# Minibinder design against a Treponema tetratricopeptide repeat protein

A glycine, leaving a bare patch among larger helical side chains, marks this site on a tetratricopeptide repeat protein from a Treponema endosymbiont of Eucomonympha sp. The binder is a 65-residue helical minibinder. All structures and binding effects here are computed, not observed.

Target sequence: CRRYMMSTEHTDADAFIKEGVLFAGREDFDTAIECFTDALKLDPNDASAYKWRGDAYRSKGDYDRAIADYTQAIKLDPNDADTKRLLVLVYSRRGGAYVIKGDYDGAVADLTHG

Starting binder: SKKYRALYLYVRNYLENNISTDDLVEFLSSIDGNKDIFDELVSILKKQGFDPDEFAERFEEIISQ

Co-folded model of the target and the binder:
Amino acid sequence: CRRYMMSTEHTDADAFIKEGVLFAGREDFDTAIECFTDALKLDPNDASAYKWRGDAYRSKGDYDRAIADYTQAIKLDPNDADTKRLLVLVYSRRGGAYVIKGDYDGAVADLTHG
Amino acid sequence: SKKYRALYLYVRNYLENNISTDDLVEFLSSIDGNKDIFDELVSILKKQGFDPDEFAERFEEIISQ
């Protein structure tokens, strides 16, 4: 992510998050994830960074990693109803994907987490 | 059966707004080639009170592509 930073003023976690959000808005989710990951290296307890990275993973269809990130965000901020709703949505999407594959055990597991 | 349970739970999640209508439409398109799954899902949706004409209209749009 640092290679996309125009300013050398500071490269703290907030700067990485801001840049990641800009790339996510352009639907460049790979670069956005890189930025959010760099933010988390500097501040591993930033619930919003996990939520943003989860959003990017979800947008790419990487539901396993989205679920992991949303789960961590909820651990760090248990009162974030929006992230809890997003976690249910991702479980439901992965459940649908499991039905398409014929993995009905996986589908039932994910669809009951909602 | 586990197939029925999975489809029933999918419909429940749609009704609870955990699955968007666009996702449902995309899901239906993905299972179109599996008549058994498709017919069972449509039957479950009808039992849950969906308007078959409204539902068929959206679904026809996708199948026609």

Binder helix 1 initially lies along target Y104, V108 and L111. In helix 2, F27 covers target G96, V99 and I100, while D23 forms a salt bridge with target R93. Mutations always refer to the binder, and each variant builds on the running best.

## 1. K3M/N18G

As a variant of the starting design, K3M/N18G is predicted to be a much weaker binder. M3 in helix 1 keeps the lysine's contact with target Y104, but loop residue 18 loses target V88. Binder K2 and A6 also stop packing against target D105 and Y104, respectively. Glycine may loosen the loop, though the mutations are not separated here.

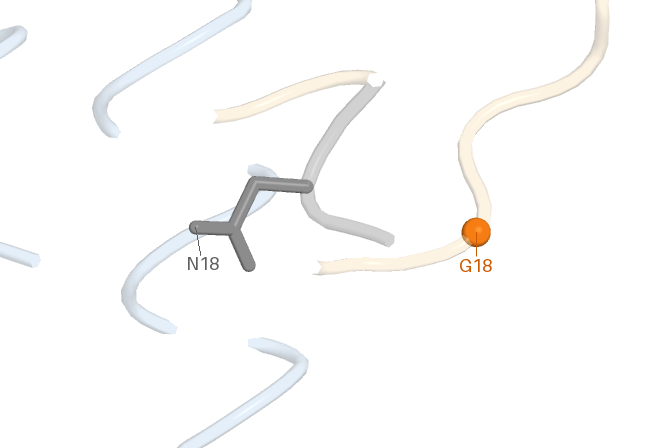
N18G, with the old binder laid onto the new pose and no target residue near enough to draw; close-ups show old side chains in gray, new ones in orange and target residues in blue. The close-ups each come from a single predicted structure, whose polar contacts are dashed; the description keeps to bonds found in a majority of the models.

## 2. L9F/N13W

Due to L9F/N13W, the modelled interaction is severely undermined. In helix 1, L9 rests against target V108, L111 and T112, and N13 hydrogen-bonds to target S92 and the L111 backbone. The variant has no reliable placement. Two larger rings a turn apart may crowd this surface, but either could be responsible.

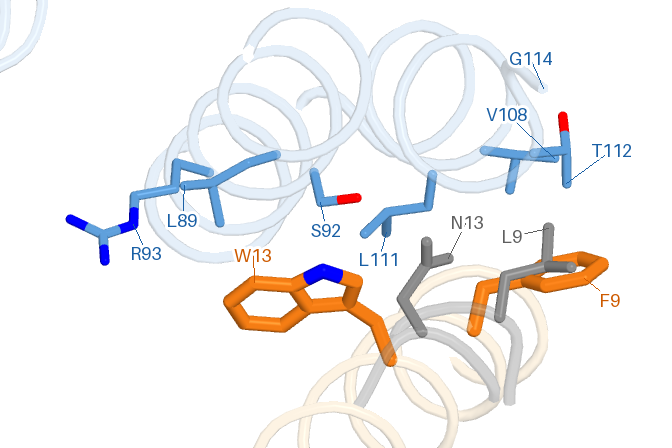
L9F/N13W near target S92, V108, L111 and T112.

## 3. L9A/F50V

Once L9A/F50V is introduced, the design becomes a tighter binder in the prediction, and the new running best. A9 retains only target L111, giving up V108 and T112. Loop position 50 has no stable target contact with either residue. A smaller side chain at 9 may let the helix sit more comfortably, although F50V could contribute through the fold.

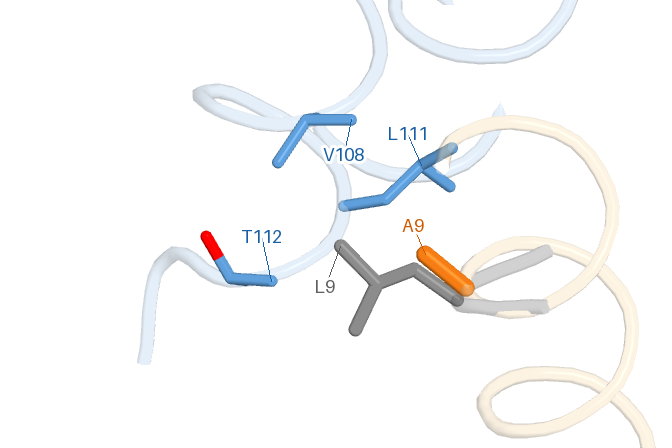
L9A beside target V108, L111 and T112.

## 4. K3Y/A6D

After K3Y/A6D, the binder shows a large loss in predicted affinity. K3 and A6, both in helix 1, lie against target Y104, whereas the variant cannot be placed with confidence. Aspartate would be costly to bury against that ring, and tyrosine at 3 may also fit poorly.

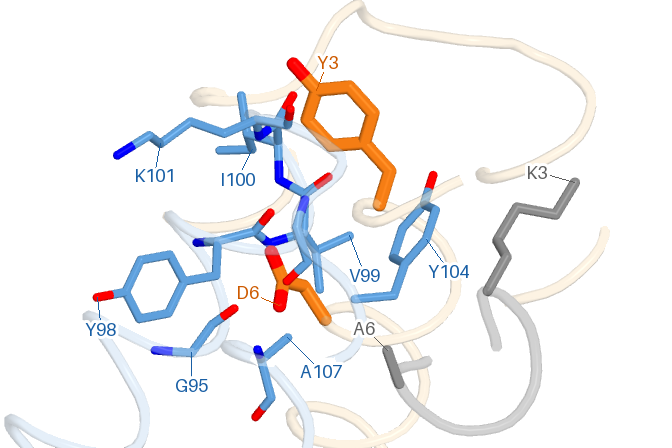
K3Y/A6D laid onto the earlier pose, near target V99, Y104 and A107.

## 5. K3M/K47E

With K3M/K47E, modelled binding holds steady, and neither mutation is kept. Methionine replaces lysine against target Y104, and binder N13 adds packing with target L111. Position 47 in helix 3 stays out of the interface. K3M thus looks tolerated, pointing to N18G as the likelier problem in variant 1.

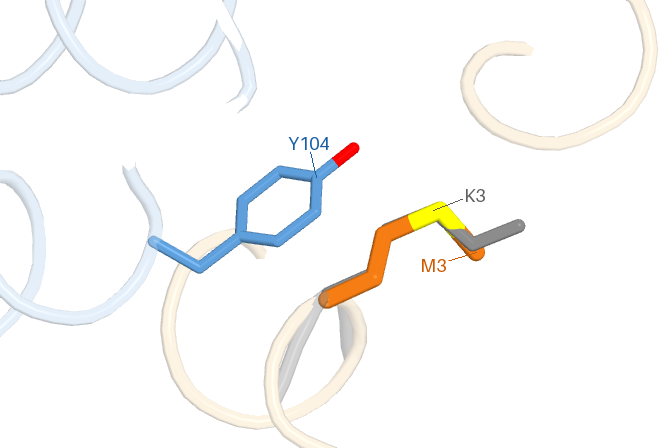
K3M beside target Y104.

## 6. A9G/Y10F

For A9G/Y10F, the computed verdict is strongly unfavorable. G9 only grazes target L111, while its helix 1 neighbor F10 keeps the tyrosine's contacts with target G96 and L111. Binder N13 gains packing with target S92, but A6 loses target Y104. Glycine is the more plausible cause, since it removes a packing methyl group and tends to destabilize helices.

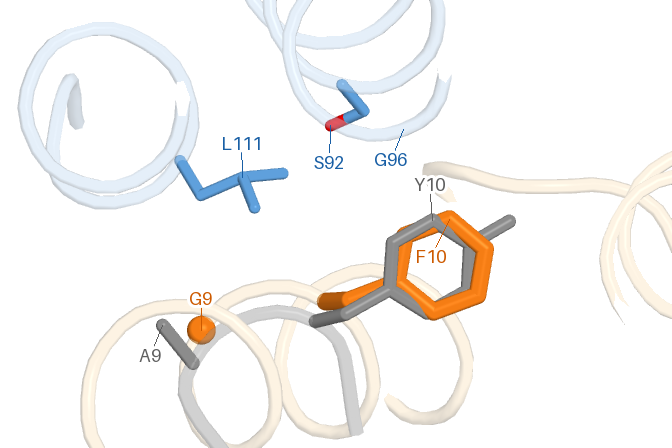
A9G/Y10F near target S92, G96 and L111.

## 7. Y10F/I37M

Y10F/I37M is predicted to bind about as well as the running best and is set aside. F10 again covers target G96 and L111, suggesting the hydroxyl is dispensable and supporting A9G as the problem in variant 6. In helix 3, M37 packs against target V99 and Y104, which isoleucine only brushes, while binder R5 loses target V108.

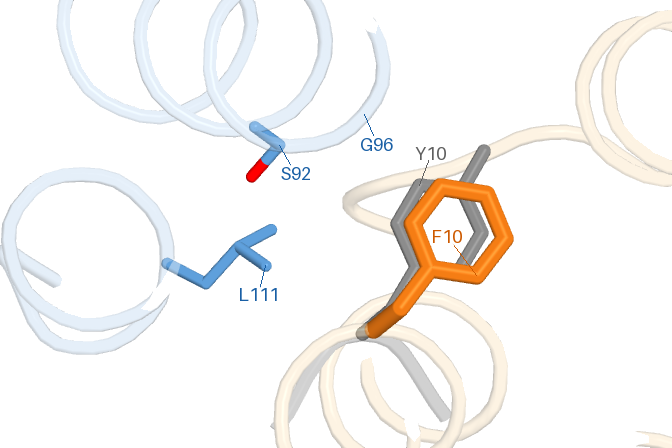
Y10F beside target S92, G96 and L111.

## 8. S29A/E54K

S29A/E54K reinforces the modelled interaction and becomes the running best. Neither position 29 in helix 2 nor position 54 in helix 4 contacts the target steadily, before or after, so contacts do not explain the gain. Alanine's preference for helices or the changed surface charge may help.

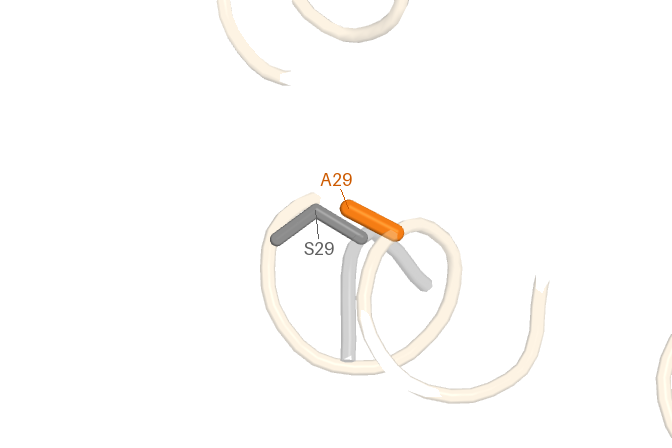
S29A, with no target residue near enough to draw.

## 9. K3Y/N13F

Once K3Y/N13F is introduced, the design is expected to bind far more weakly. No dependable pose replaces the one in which K3 meets target Y104 and N13 bonds to target S92 and the L111 backbone. Phenylalanine cannot make side-chain hydrogen bonds, but K3Y also features in variant 4, so the cause is unresolved.

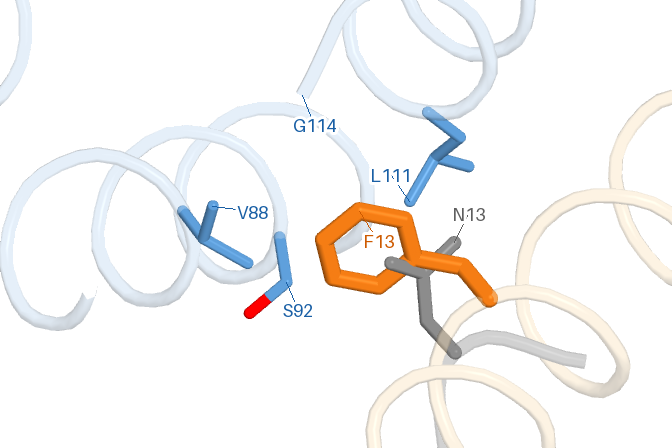
N13F near target V88, S92 and L111.

## 10. Y10F/S30L

After Y10F/S30L, predicted affinity falls below that of the running best. L30 in helix 2 touches target I100, as serine does, while F10 keeps target L111 but loses G96. Because Y10F looks tolerated in variant 7, the bulkier leucine may be shifting the binder.

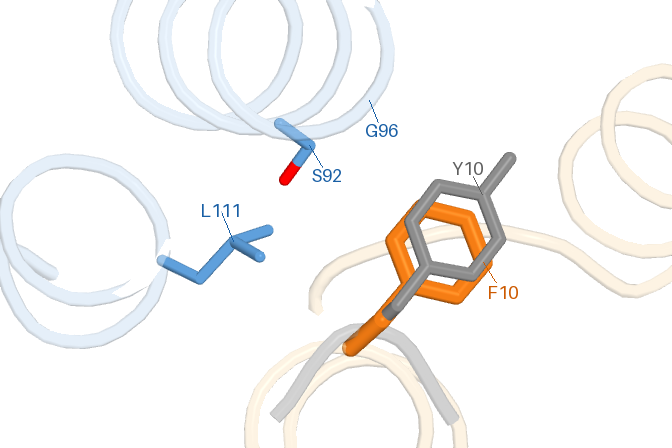
Y10F near target S92, G96 and L111.

## 11. K3W/F27Q

With K3W/F27Q, modelled binding drops sharply, and the pose becomes uncertain. The mutations replace K3 against target Y104 and F27 over target G96, V99 and I100. Polar glutamine is probably a poor substitute for a flat ring on that hydrophobic patch, although tryptophan at 3 could share the blame.

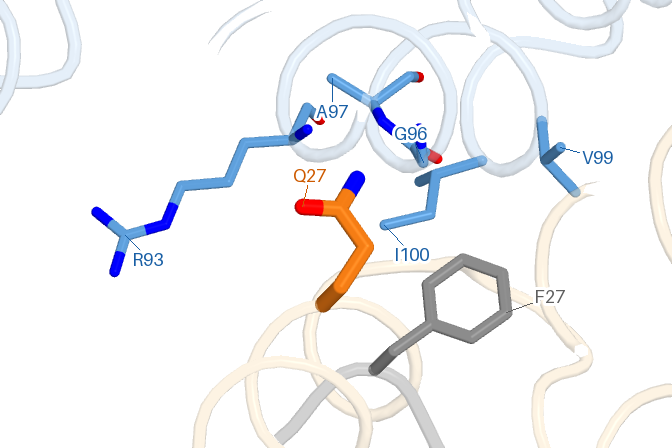
F27Q laid onto the earlier pose, near target G96, V99 and I100.

## 12. K3V/R5Q

For K3V/R5Q, the computed verdict is neutral, and the running best stands. V3 still meets target Y104, suggesting that this contact needs aliphatic carbons more than charge. Q5 in helix 1 largely gives up the arginine's packing against target V108, at little apparent cost.

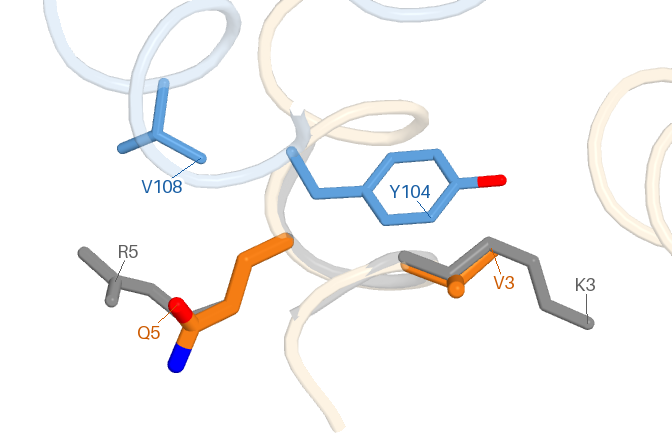
K3V/R5Q beside target Y104 and V108.

## 13. A6D/Y10E

A6D/Y10E is predicted to be a far weaker binder than the running best, with no trustworthy pose. Acidic side chains replace A6 against target Y104 and Y10 over target G96 and L111. Burying charge on this largely nonpolar surface is probably costly, though the two effects cannot be separated.

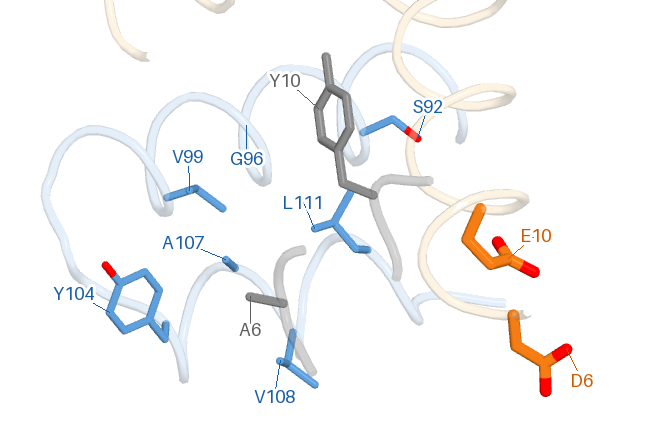
A6D/Y10E laid onto the earlier pose, near target G96, Y104 and L111.

## 14. K2R/S30G

K2R/S30G leaves the modelled interaction essentially undisturbed and is not carried forward. Arginine at the start of helix 1 preserves the lysine's packing and salt bridge with target D105. G30 nearly loses target I100, suggesting that the serine's contact contributes little.

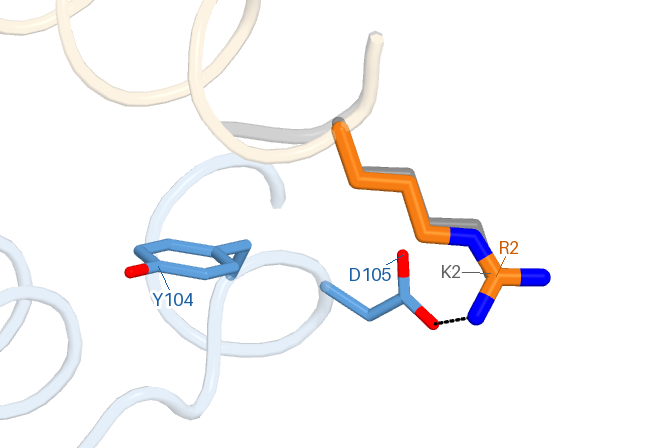
K2R beside target Y104 and D105.

## 15. A9K/I37K

Once A9K/I37K is introduced, the design becomes a much weaker binder in the prediction. K9 still touches target L111, while K37 loses the isoleucine's marginal contact with target V99 and Y104. Both mutations put charge near hydrophobic surface, and K9 also restores bulk, so either may be harmful.

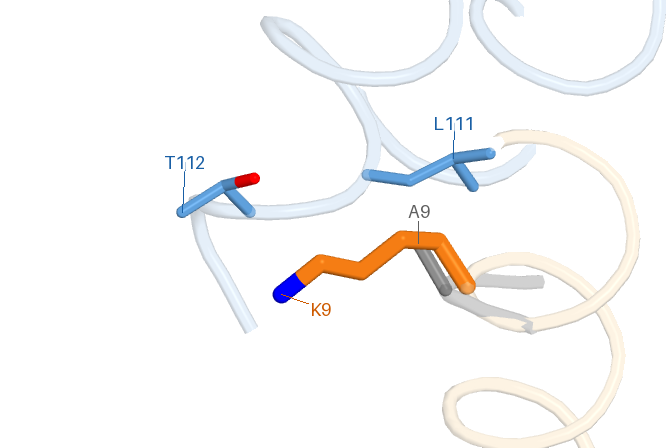
A9K beside target L111 and T112.

## 16. K3M/N13Y

After K3M/N13Y, the binder shows a gain in predicted affinity, and both mutations are kept. M3 stays against target Y104. Y13 trades the asparagine's hydrogen bonds for one to the target V88 backbone and packs against target V88, S92 and L111. Binder K2, N17 and I37 gain target Y104, V88 and V99, respectively, while binder N18 and S30 lose target V88 and I100.

Since K3M looks neutral in variant 5, N13Y is the likelier source of the gain. Its hydroxyl may anchor the ring in a way phenylalanine and tryptophan cannot, though their partner mutations cloud that comparison.

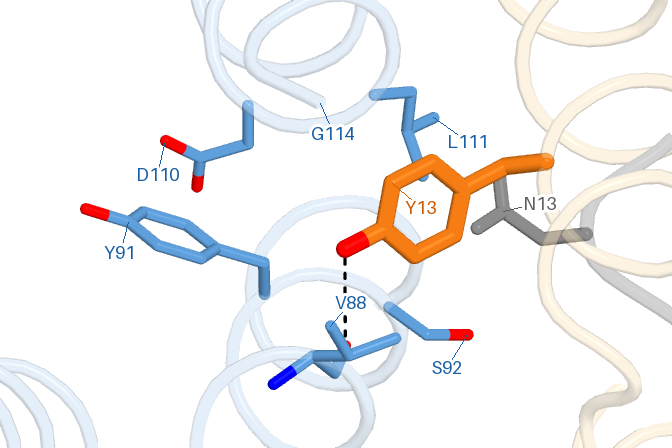
N13Y among target V88, Y91, S92 and L111.

## The final design

The best design overall combines K3M/L9A/N13Y/S29A/F50V/E54K. It has a confidently modelled interface and is predicted to bind far better than the start.

Final binder: SKMYRALYAYVRYYLENNISTDDLVEFLASIDGNKDIFDELVSILKKQGVDPDKFAERFEEIISQ

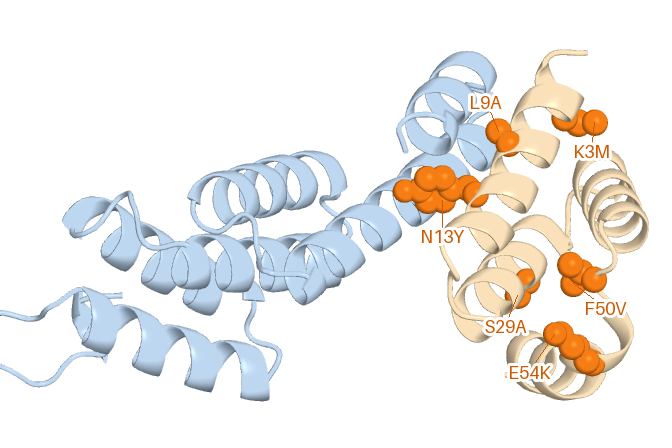
The final complex, with the target pale blue, the binder pale orange and side chains that differ from the start as orange spheres.

## What the target wants

The predictions favor aromatic rings at binder positions 10 and 27 over target G96 and its hydrophobic neighbors. At 13 they favor tyrosine, which combines packing with a hydrogen bond to the target V88 backbone. Alanine suits positions 6 and 9, against target Y104 and L111, while position 3 accepts lysine, methionine or valine.

Salt bridges link binder position 2, either lysine or arginine, to target D105, and binder D23 to target R93. Binder N17, I19, I31 and I37 complete the packing, although these positions and D23 are largely untested.

The predictions disfavor charge at 6, 9, 10 or 37, aromatics at 3, glycine at 9 or 18, phenylalanine at 9, phenylalanine or tryptophan at 13, glutamine at 27 and leucine at 30. Each of these cautions is an inference from paired mutations.